A phenylalanine stands on a helix of the target, an NADPH-dependent FMN reductase-like domain-containing protein from Eubacteriales. Leucines and methionines join it in a nonpolar patch bordered by lysines and arginines, and a three-helix minibinder of 74 residues is modelled against this surface. Every structure and binding outcome here comes from computation rather than experiment.

Target sequence: MKICILYGSPRKKNTYAAVQQIKERLRLHEEVEFVEYILQKEPHDFCCGCYTCINGAEEKCPHAAHVQPVIQAMRGADGLIFATPVYVMDMTAQMKAFLDHTGYFYMVHRPYPEMFQKSALVVSTAAGAGTKDANASVIRSLKHWGVRRIYSCGISIFAPGWDAIPASRKRKIEKRLDCVTDAFWRSLGAKKRPTMHTRLLFFAMKQMQKRKKGTGADATYWKQQGWLDGKKPF

Starting binder sequence: GEEEEREARREHYEILEFAFRTNIELKGEGPDLDEVYREWMRELERDVRPFSEEEEWENYESIMREVLRDVKRQ

This is the structural model for those sequences.
């Protein structure tokens, strides 16, 4: 089993610690290969809005050498973990900067069918508030990729750091990590249909692509996948 | 919960409304909305219904009727 992990912060603090506990729990089930990226350490820059990738040539993006290896690692993984502390009531800027490069494989464009078989786990930590909004921001992209199942866990620390959390509260956090990790792991081995959202979104985009009459990069891709000719994506 | 269910229905409404308005626009000037709706429902029934539980399908139909009513009022 292969899990791809993206970290939105370069700091190895509470969110990193939570992910290490998730990794330990996953290893109890079977041997797991983790492919991990600290996004600030991937030398890519902000998307410059050139539309090169959206127009069908993602390999010619000025940042492709640094962005594409991460995207291809996600494609090759059975599961995805996105880990972001709350920075200013949302995900980190580093996470958003990476997600800006992923628009070309939104369902409206050229979705990777491998995403339709994946599960994702979104983890955030905060001193207090903000984990729900940070998780929601990441989840919006995952839904647009067509990820099959999305789990999330937001942890409010209410302490100077992980080691300062009172023992009873730490046990409750660990129990939540047990539950969400177990659900995430079971979804990786389960043959499940995609969510209602994914099915409806795919149907809507299929109707739109039919109207284009097979012109442009998106329409060409949808025809090549057989999705306009009755082939099921799921 | 209840809030999660309401949000999901709102998201599904938005997707279905987008798809329906796209079909209206591609039909050109002044289409018969009831005919567009019937054609659209036939496609939805062909492509989505075989993969849906009965309750899910009833939900889609309910949402589409709301979309049609809302579009006609505009």
């Amino acid at each position: 089993m292969k899990i791809c992990i993206l970290y939105g912060s370069p700091r190895k603090k509470n969110t990193y610690a939570a992910v290490q506990q998730i990794k330990e729990r996953l290893r109890l089930h079977e041997e797991v290969e983790f492919v991990e990226y600290i996004l600030q350490k991937e030398p890519h820059d902000f998307c410059c809005g050139c539309y090169t990738c959206i127009n069908g040539a993602e390999e010619k993006c000025p940042h492709a050498a640094h962005v594409q290896p991460v995207i291809q690692a996600m494609r090759g993984a059975d599961g995805l973990i996105f880990a972001t502390p709350v920075y200013v009531m949302d995900m980190t800027a580093q996470m958003k900067a990476f997600l800006d490069h992923t628009g070309y494989f939104y369902m409206v464009h050229r979705p990777y069918p491998e995403m339709f078989q994946k599960s994702a786990l979104v983890v955030s930590t905060a001193a207090g508030a903000g984990t729900k909004d940070a998780n929601a921001s990441v989840i919006r992209s995952l839904k647009h990729w067509g990820v099959r199942r999305i789990y999330s866990c937001g942890i409010s620390i209410f302490a100077p750091g992980w080691d300062a959390i009172p023992a009873s509260r730490k046990r409750k956090i660990e129990k939540r990590l047990d539950c969400v990790t177990d659900a995430f792991w079971r979804s990786l081995g389960a043959k499940k249909r995609p969510t209602m959202h994914t099915r409806l979104l795919f149907f809507a985009m299929k109707q739109m692509q039919k109207r284009k009459k097979g012109t442009g990069a998106d329409a060409t891709y949808w025809k090549q996948q057989g999705w306009l000719d009755g082939k099921k994506p799921f | 919960g209840e809030e999660e269910e309401r949000e999901a229905r709102r998201e599904h409404y938005e997707i279905l409304e987008f798809a329906f308005r796209t079909n209206i626009e591609l039909k050109g000037e002044g289409p018969d909305l009831d005919e567009v709706y019937r054609e659209w429902m036939r496609e939805l029934e062909r492509d989505v219904r075989p993969f849906s539980e009965e309750e899910e399908w009833e939900n889609y139909e309910s949402i589409m009727r709301e979309v049609l009513r809302d579009v006609k009022r505009q």

The phenylalanine is F203, and all residues numbered above 100 belong to the target. Binder helix 2 surrounds the ring with W40, E43, L44, V48 and D47. Helix 1 lays H12, I15, F18 and A19 along the target helix from M196 to M208, while helix 3 brings Y60 against M196 and L200. Each design is compared with its parent, the best sequence so far.

The design E43→M + L44→A + E56→W is predicted to destabilize the complex. In the parent, E43 and L44 both touch F203, E43 hydrogen-bonds to Q207, and E56 forms a salt bridge with R199. The new side chains cannot reproduce those polar links, but the variant has no reliable placement, and no single mutation can be blamed.

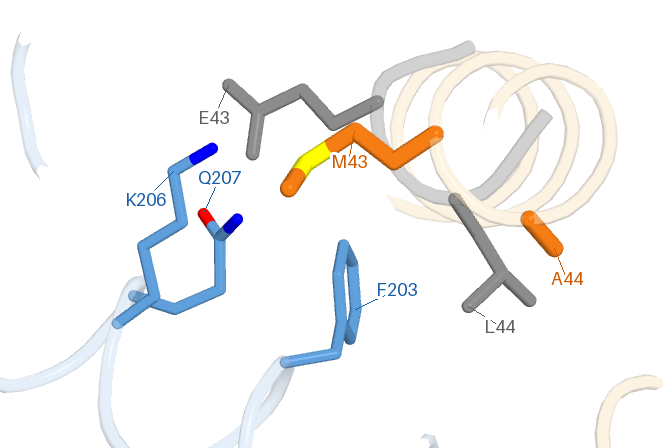
E43→M + L44→A on the parent's pose near F203, K206 and Q207, with old side chains gray, new ones orange and target residues blue. Only one of the repeated predictions is pictured each time, with dashes for its possible hydrogen bonds; the discussion ignores those that don't recur across predictions.

L44→R + D47→A scores below the parent. Alanine gives up the salt bridge from D47 to K206, and arginine brings a charge to where leucine met F203. Either could be costly, and the binder's position becomes uncertain.

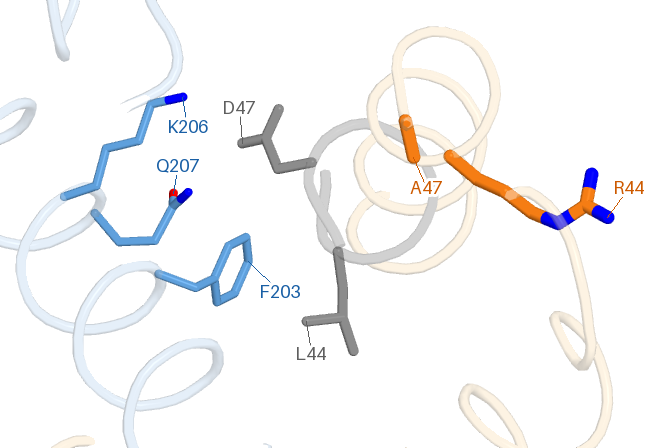
L44→R + D47→A on the parent's pose, with target F203, K206 and Q207.

Y60→W scores about level with the parent and is not kept. Tyrosine rests on both M196 and L200, whereas tryptophan meets only M196, so the larger ring finds no additional partner.

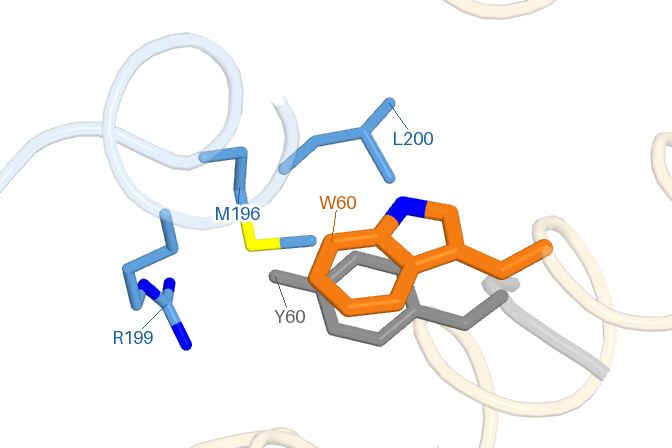
Y60→W beside target M196, R199 and L200.

E43→M + V48→A is disfavored by the calculation. Both original residues lie against F203. Methionine lacks the carboxylate that bonded to Q207, and alanine has less reach than valine, but the model is too uncertain to show their new contacts.

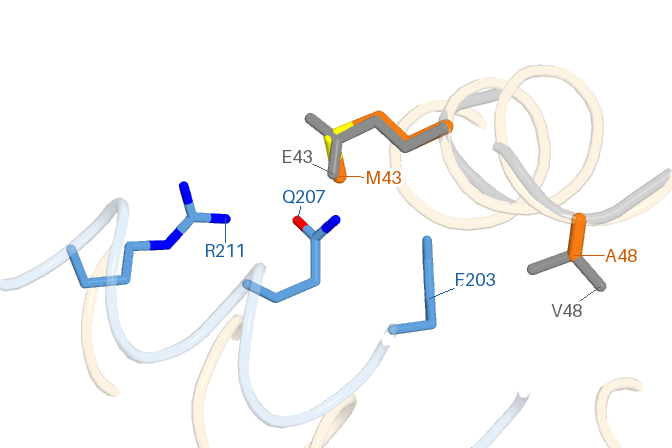
E43→M + V48→A on the parent's pose, with target F203, Q207 and R211.

With E43→Y, the design is predicted to bind more weakly. Glutamate can lay its methylene groups on F203 while its tip accepts a hydrogen bond from Q207. A bulky phenol may be unable to do both, though no dependable structure emerges to check this.

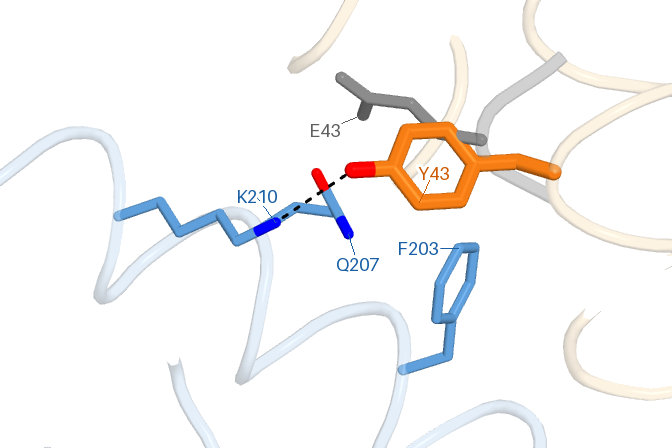
E43→Y with target F203, Q207 and K210.

E11→V + F51→H leaves predicted binding essentially unchanged, and the parent stays. Valine forfeits the salt bridge to K143 and only grazes H197. In the binder's loop, histidine keeps phenylalanine's contact with R199 and trades K232 for packing and a hydrogen bond at R193, while neighboring S52 gains a hydrogen bond to R199. Gains and losses may cancel.

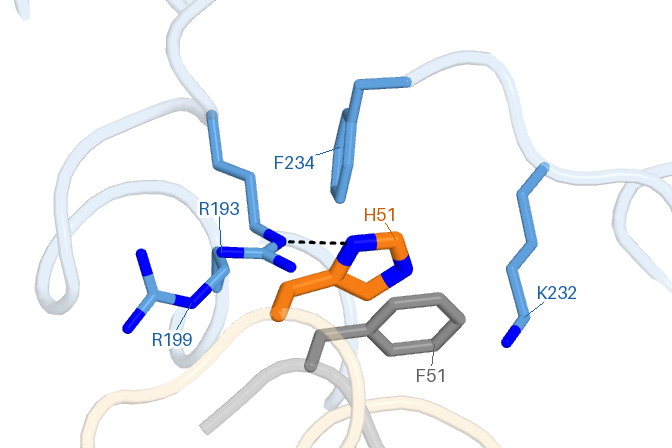
F51→H among target R193, R199, K232 and F234.

I15→S is predicted to destabilize the complex. Isoleucine sits among H197, L200 and L201, where its branched hydrocarbon can shield nonpolar surface from water. Small, polar serine probably leaves that surface poorly covered, and the binder is no longer placed with confidence.

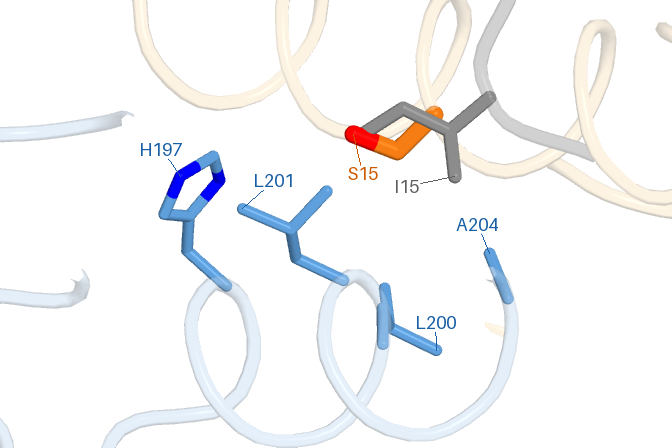
I15→S with target H197, L200, L201 and A204.

Y60→D scores below the parent. The resulting geometry is unreliable, but a short carboxylate is plausibly a poor replacement for a ring on M196 and L200, since neither can repay it for shedding water.

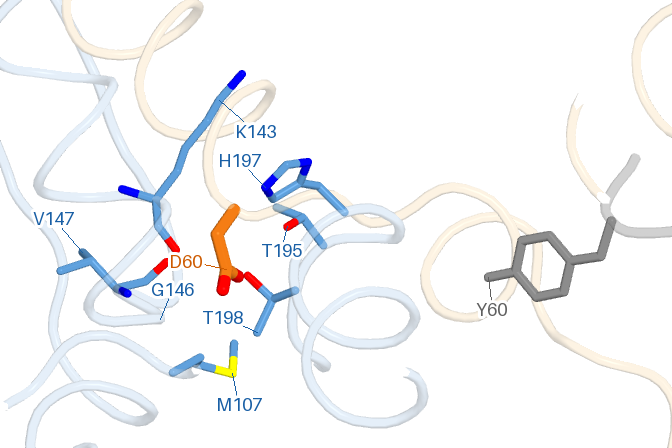
Y60→D on the parent's pose, with target residues including K143, T195, H197 and T198.

The conservative pair E43→D + D47→N is disfavored by the calculation. Aspartate shortens the side chain that reached Q207, and asparagine removes the charge that paired with K206. Reach, charge or both may matter beside F203, although the variant yields no trustworthy contacts.

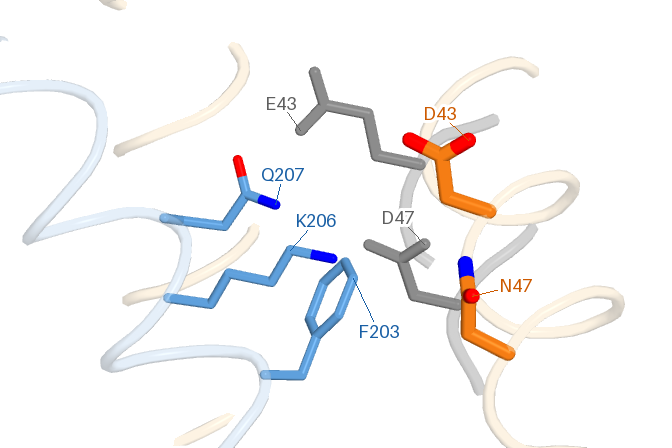
E43→D + D47→N with target F203, K206 and Q207.

W40→L is predicted to bind far more tightly and becomes the parent. Tryptophan touched F203, and leucine touches both F203 and Q207. The smaller side chain may let helix 2 seat more comfortably around the ring. The contacts alone do not explain so large a gain, especially as H12 leaves M196 and the salt bridge from E56 to R199 opens.

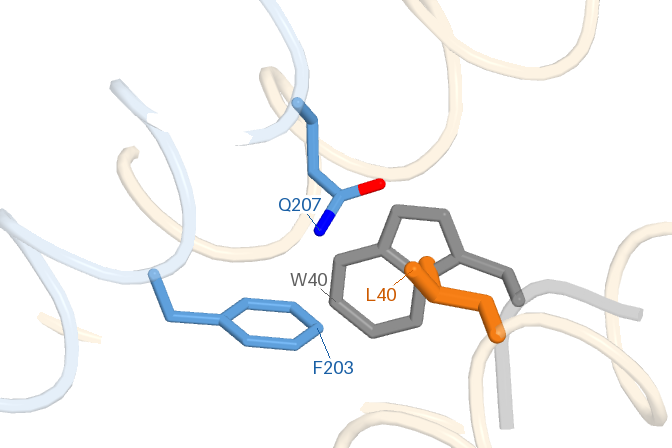
W40→L beside target F203 and Q207.

F51→D is predicted to stabilize the complex and is carried forward. Phenylalanine leaned on R199, whereas aspartate makes a salt bridge with K232 and a backbone hydrogen bond with R193. An acid seems well suited to this basic border. Elsewhere, H12 regains M196, L16 meets L200 and D47 adds a backbone hydrogen bond with K232.

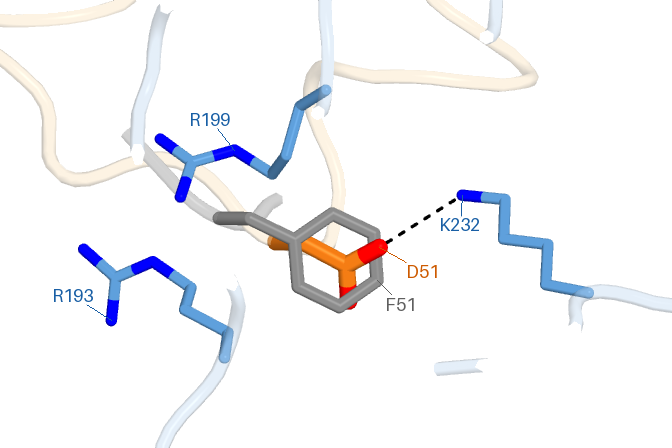
F51→D among target R193, R199 and K232.

Y60→K scores far below the parent. Lysine holds on to M196 but loses L200, and the binder shifts. Although V48 picks up L200, helix 1 loses the contacts of H12 with M196, I15 with L201 and F18 with M205. Both signs of charge have now fared poorly at position 60, suggesting that it needs an uncharged surface.

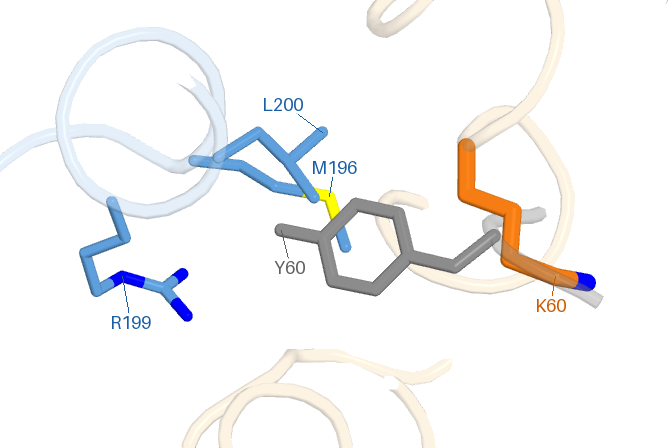
Y60→K with target M196, R199 and L200.

F18→T + T22→Y + D51→E is strongly disfavored by the calculation. Threonine loses the hold F18 had on M205 and M208, and glutamate, despite its charge, keeps neither of D51's links to R193 and K232. Tyrosine extends position 22 from R211 to Q207 and M208 as well. The losses apparently dominate, but the mutations cannot be weighed separately.

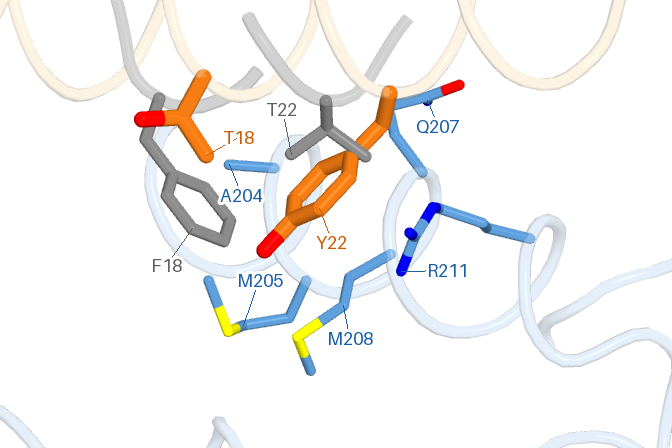
F18→T + T22→Y with target A204, M205, Q207, M208 and R211.

E43→M, now on its own, is predicted to bind more weakly. In this parent, glutamate touches F203, hydrogen-bonds to Q207 and forms salt bridges with K210 and R211. Methionine retains only F203, which suggests that the carboxylate supplies something packing cannot replace.

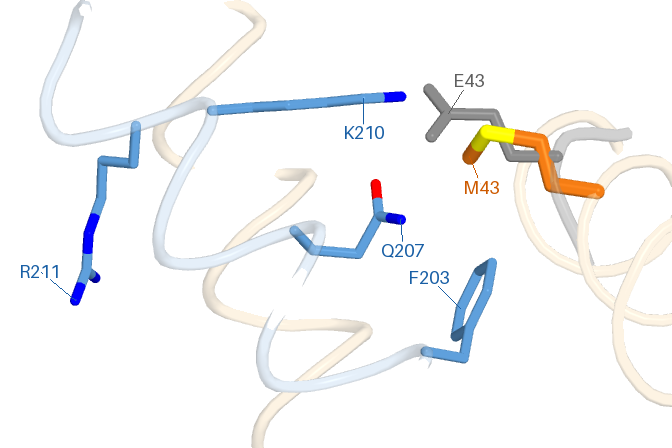
E43→M with target F203, Q207, K210 and R211.

L44→R alone is predicted to destabilize the complex severely. Leucine lay against F203, and with arginine the calculation finds no convincing arrangement. A long cation is probably hard to accommodate beside the ring, particularly on a target helix already rich in positive charge.

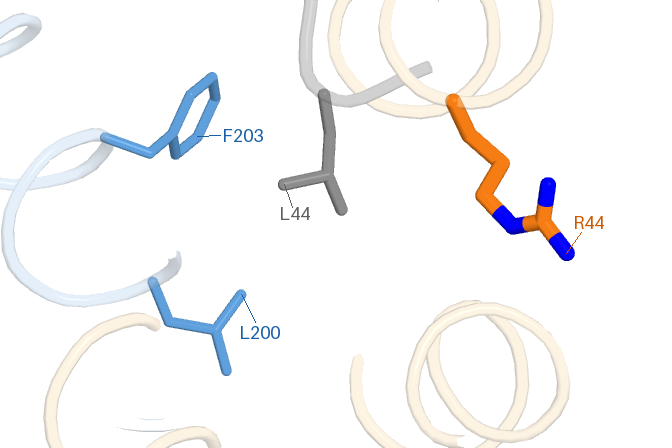
L44→R on the parent's pose, with target L200 and F203.

L26→A + E53→T scores above the parent, and both mutations are kept. Alanine still touches R211, as leucine did, while threonine gives up a salt bridge to R193 and merely brushes that residue. T22 gains contact with M208, and D47 loses its backbone bond with K232. These changes offer no clear reason for the improvement.

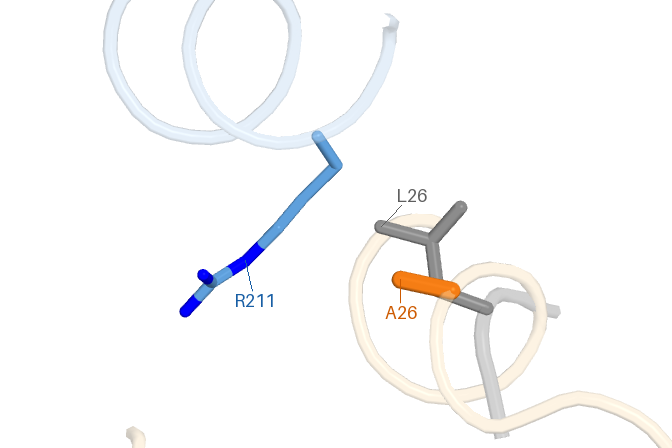
L26→A beside target R211.

N23→M + L44→S + Y60→V is favored by the calculation and becomes the parent. Methionine lies against Q207 and R211, where asparagine made hydrogen bonds. Serine maintains contact with F203, and valine reaches both M196 and L200 without an aromatic ring. Nearby, E39 gains a salt bridge to R211, and E43 exchanges its hydrogen bond to Q207 for packing. The credit belongs to the combination.

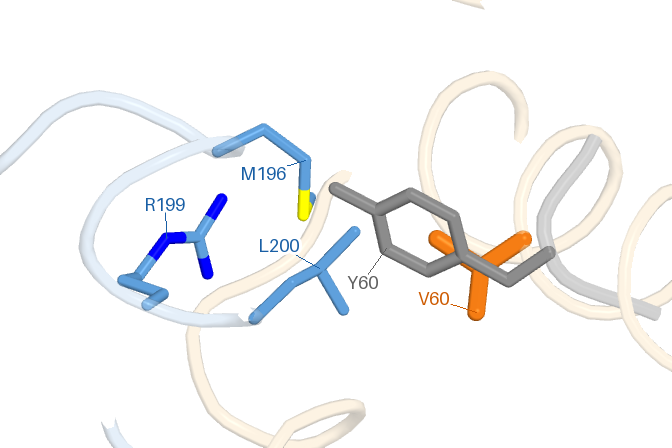
Y60→V with target M196, R199 and L200.

With M23→Q + S52→E, the design is predicted to bind more weakly. Glutamine hydrogen-bonds to Q207 but lets go of R211, and glutamate loses serine's hydrogen bond to R199 without finding a lasting partner. The binder also shifts, taking T22 off M208 and A26 off R211. Either mutation could be responsible.

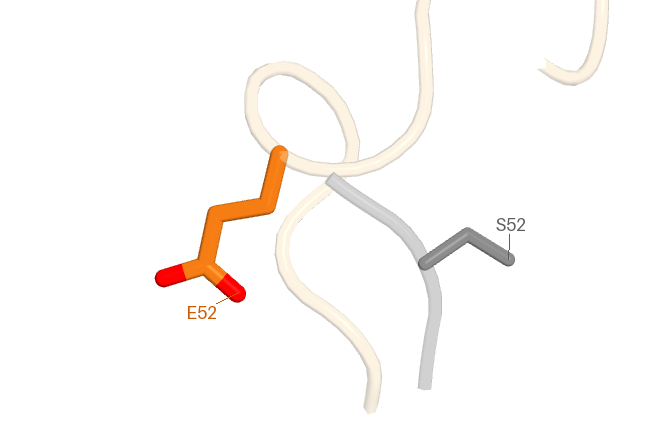
S52→E, with the parent laid onto the variant's pose.

The best design of the series carries N23→M + L26→A + W40→L + L44→S + F51→D + E53→T + Y60→V. It scores far above the starting binder, and its interface is predicted with confidence.

Final binder sequence: GEEEEREARREHYEILEFAFRTMIEAKGEGPDLDEVYRELMRESERDVRPDSTEEEWENVESIMREVLRDVKRQ

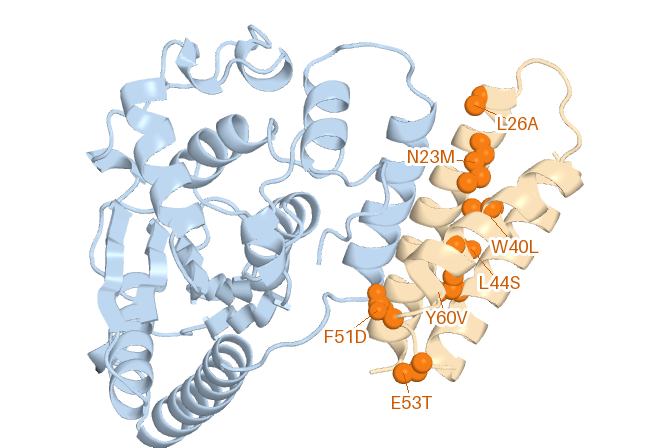
The final complex, with the target pale blue, the binder pale orange and side chains that differ from the start as orange spheres.

The predictions favor a binder that surrounds target F203 with side chains of modest size. Leucine in place of tryptophan at binder position 40 gives the clearest gain, with V48 also against the ring. Position 44 accepts leucine or, in combination with other mutations, serine, but arginine there is strongly disfavored. Along the rest of the nonpolar patch, the favored designs keep I15 on L200 and L201, F18 on M205 and M208, and an uncharged residue such as valine or tyrosine at position 60. Serine at 15, and aspartate or lysine at 60, weaken predicted binding.

At the target's basic border, the calculation prefers acids of a particular length and placement: glutamate at 43 toward Q207 and K210, aspartate at 47 toward K206, and aspartate at 51 near R193 and R199, with S52 alongside. Methionine and tyrosine at 43 score poorly, as do the combinations that shorten E43 or lengthen D51. Salt bridges from E11 and E53 appear more dispensable, so the predictions favor a covered nonpolar patch with well-placed carboxylates at its edge over negative charge added indiscriminately.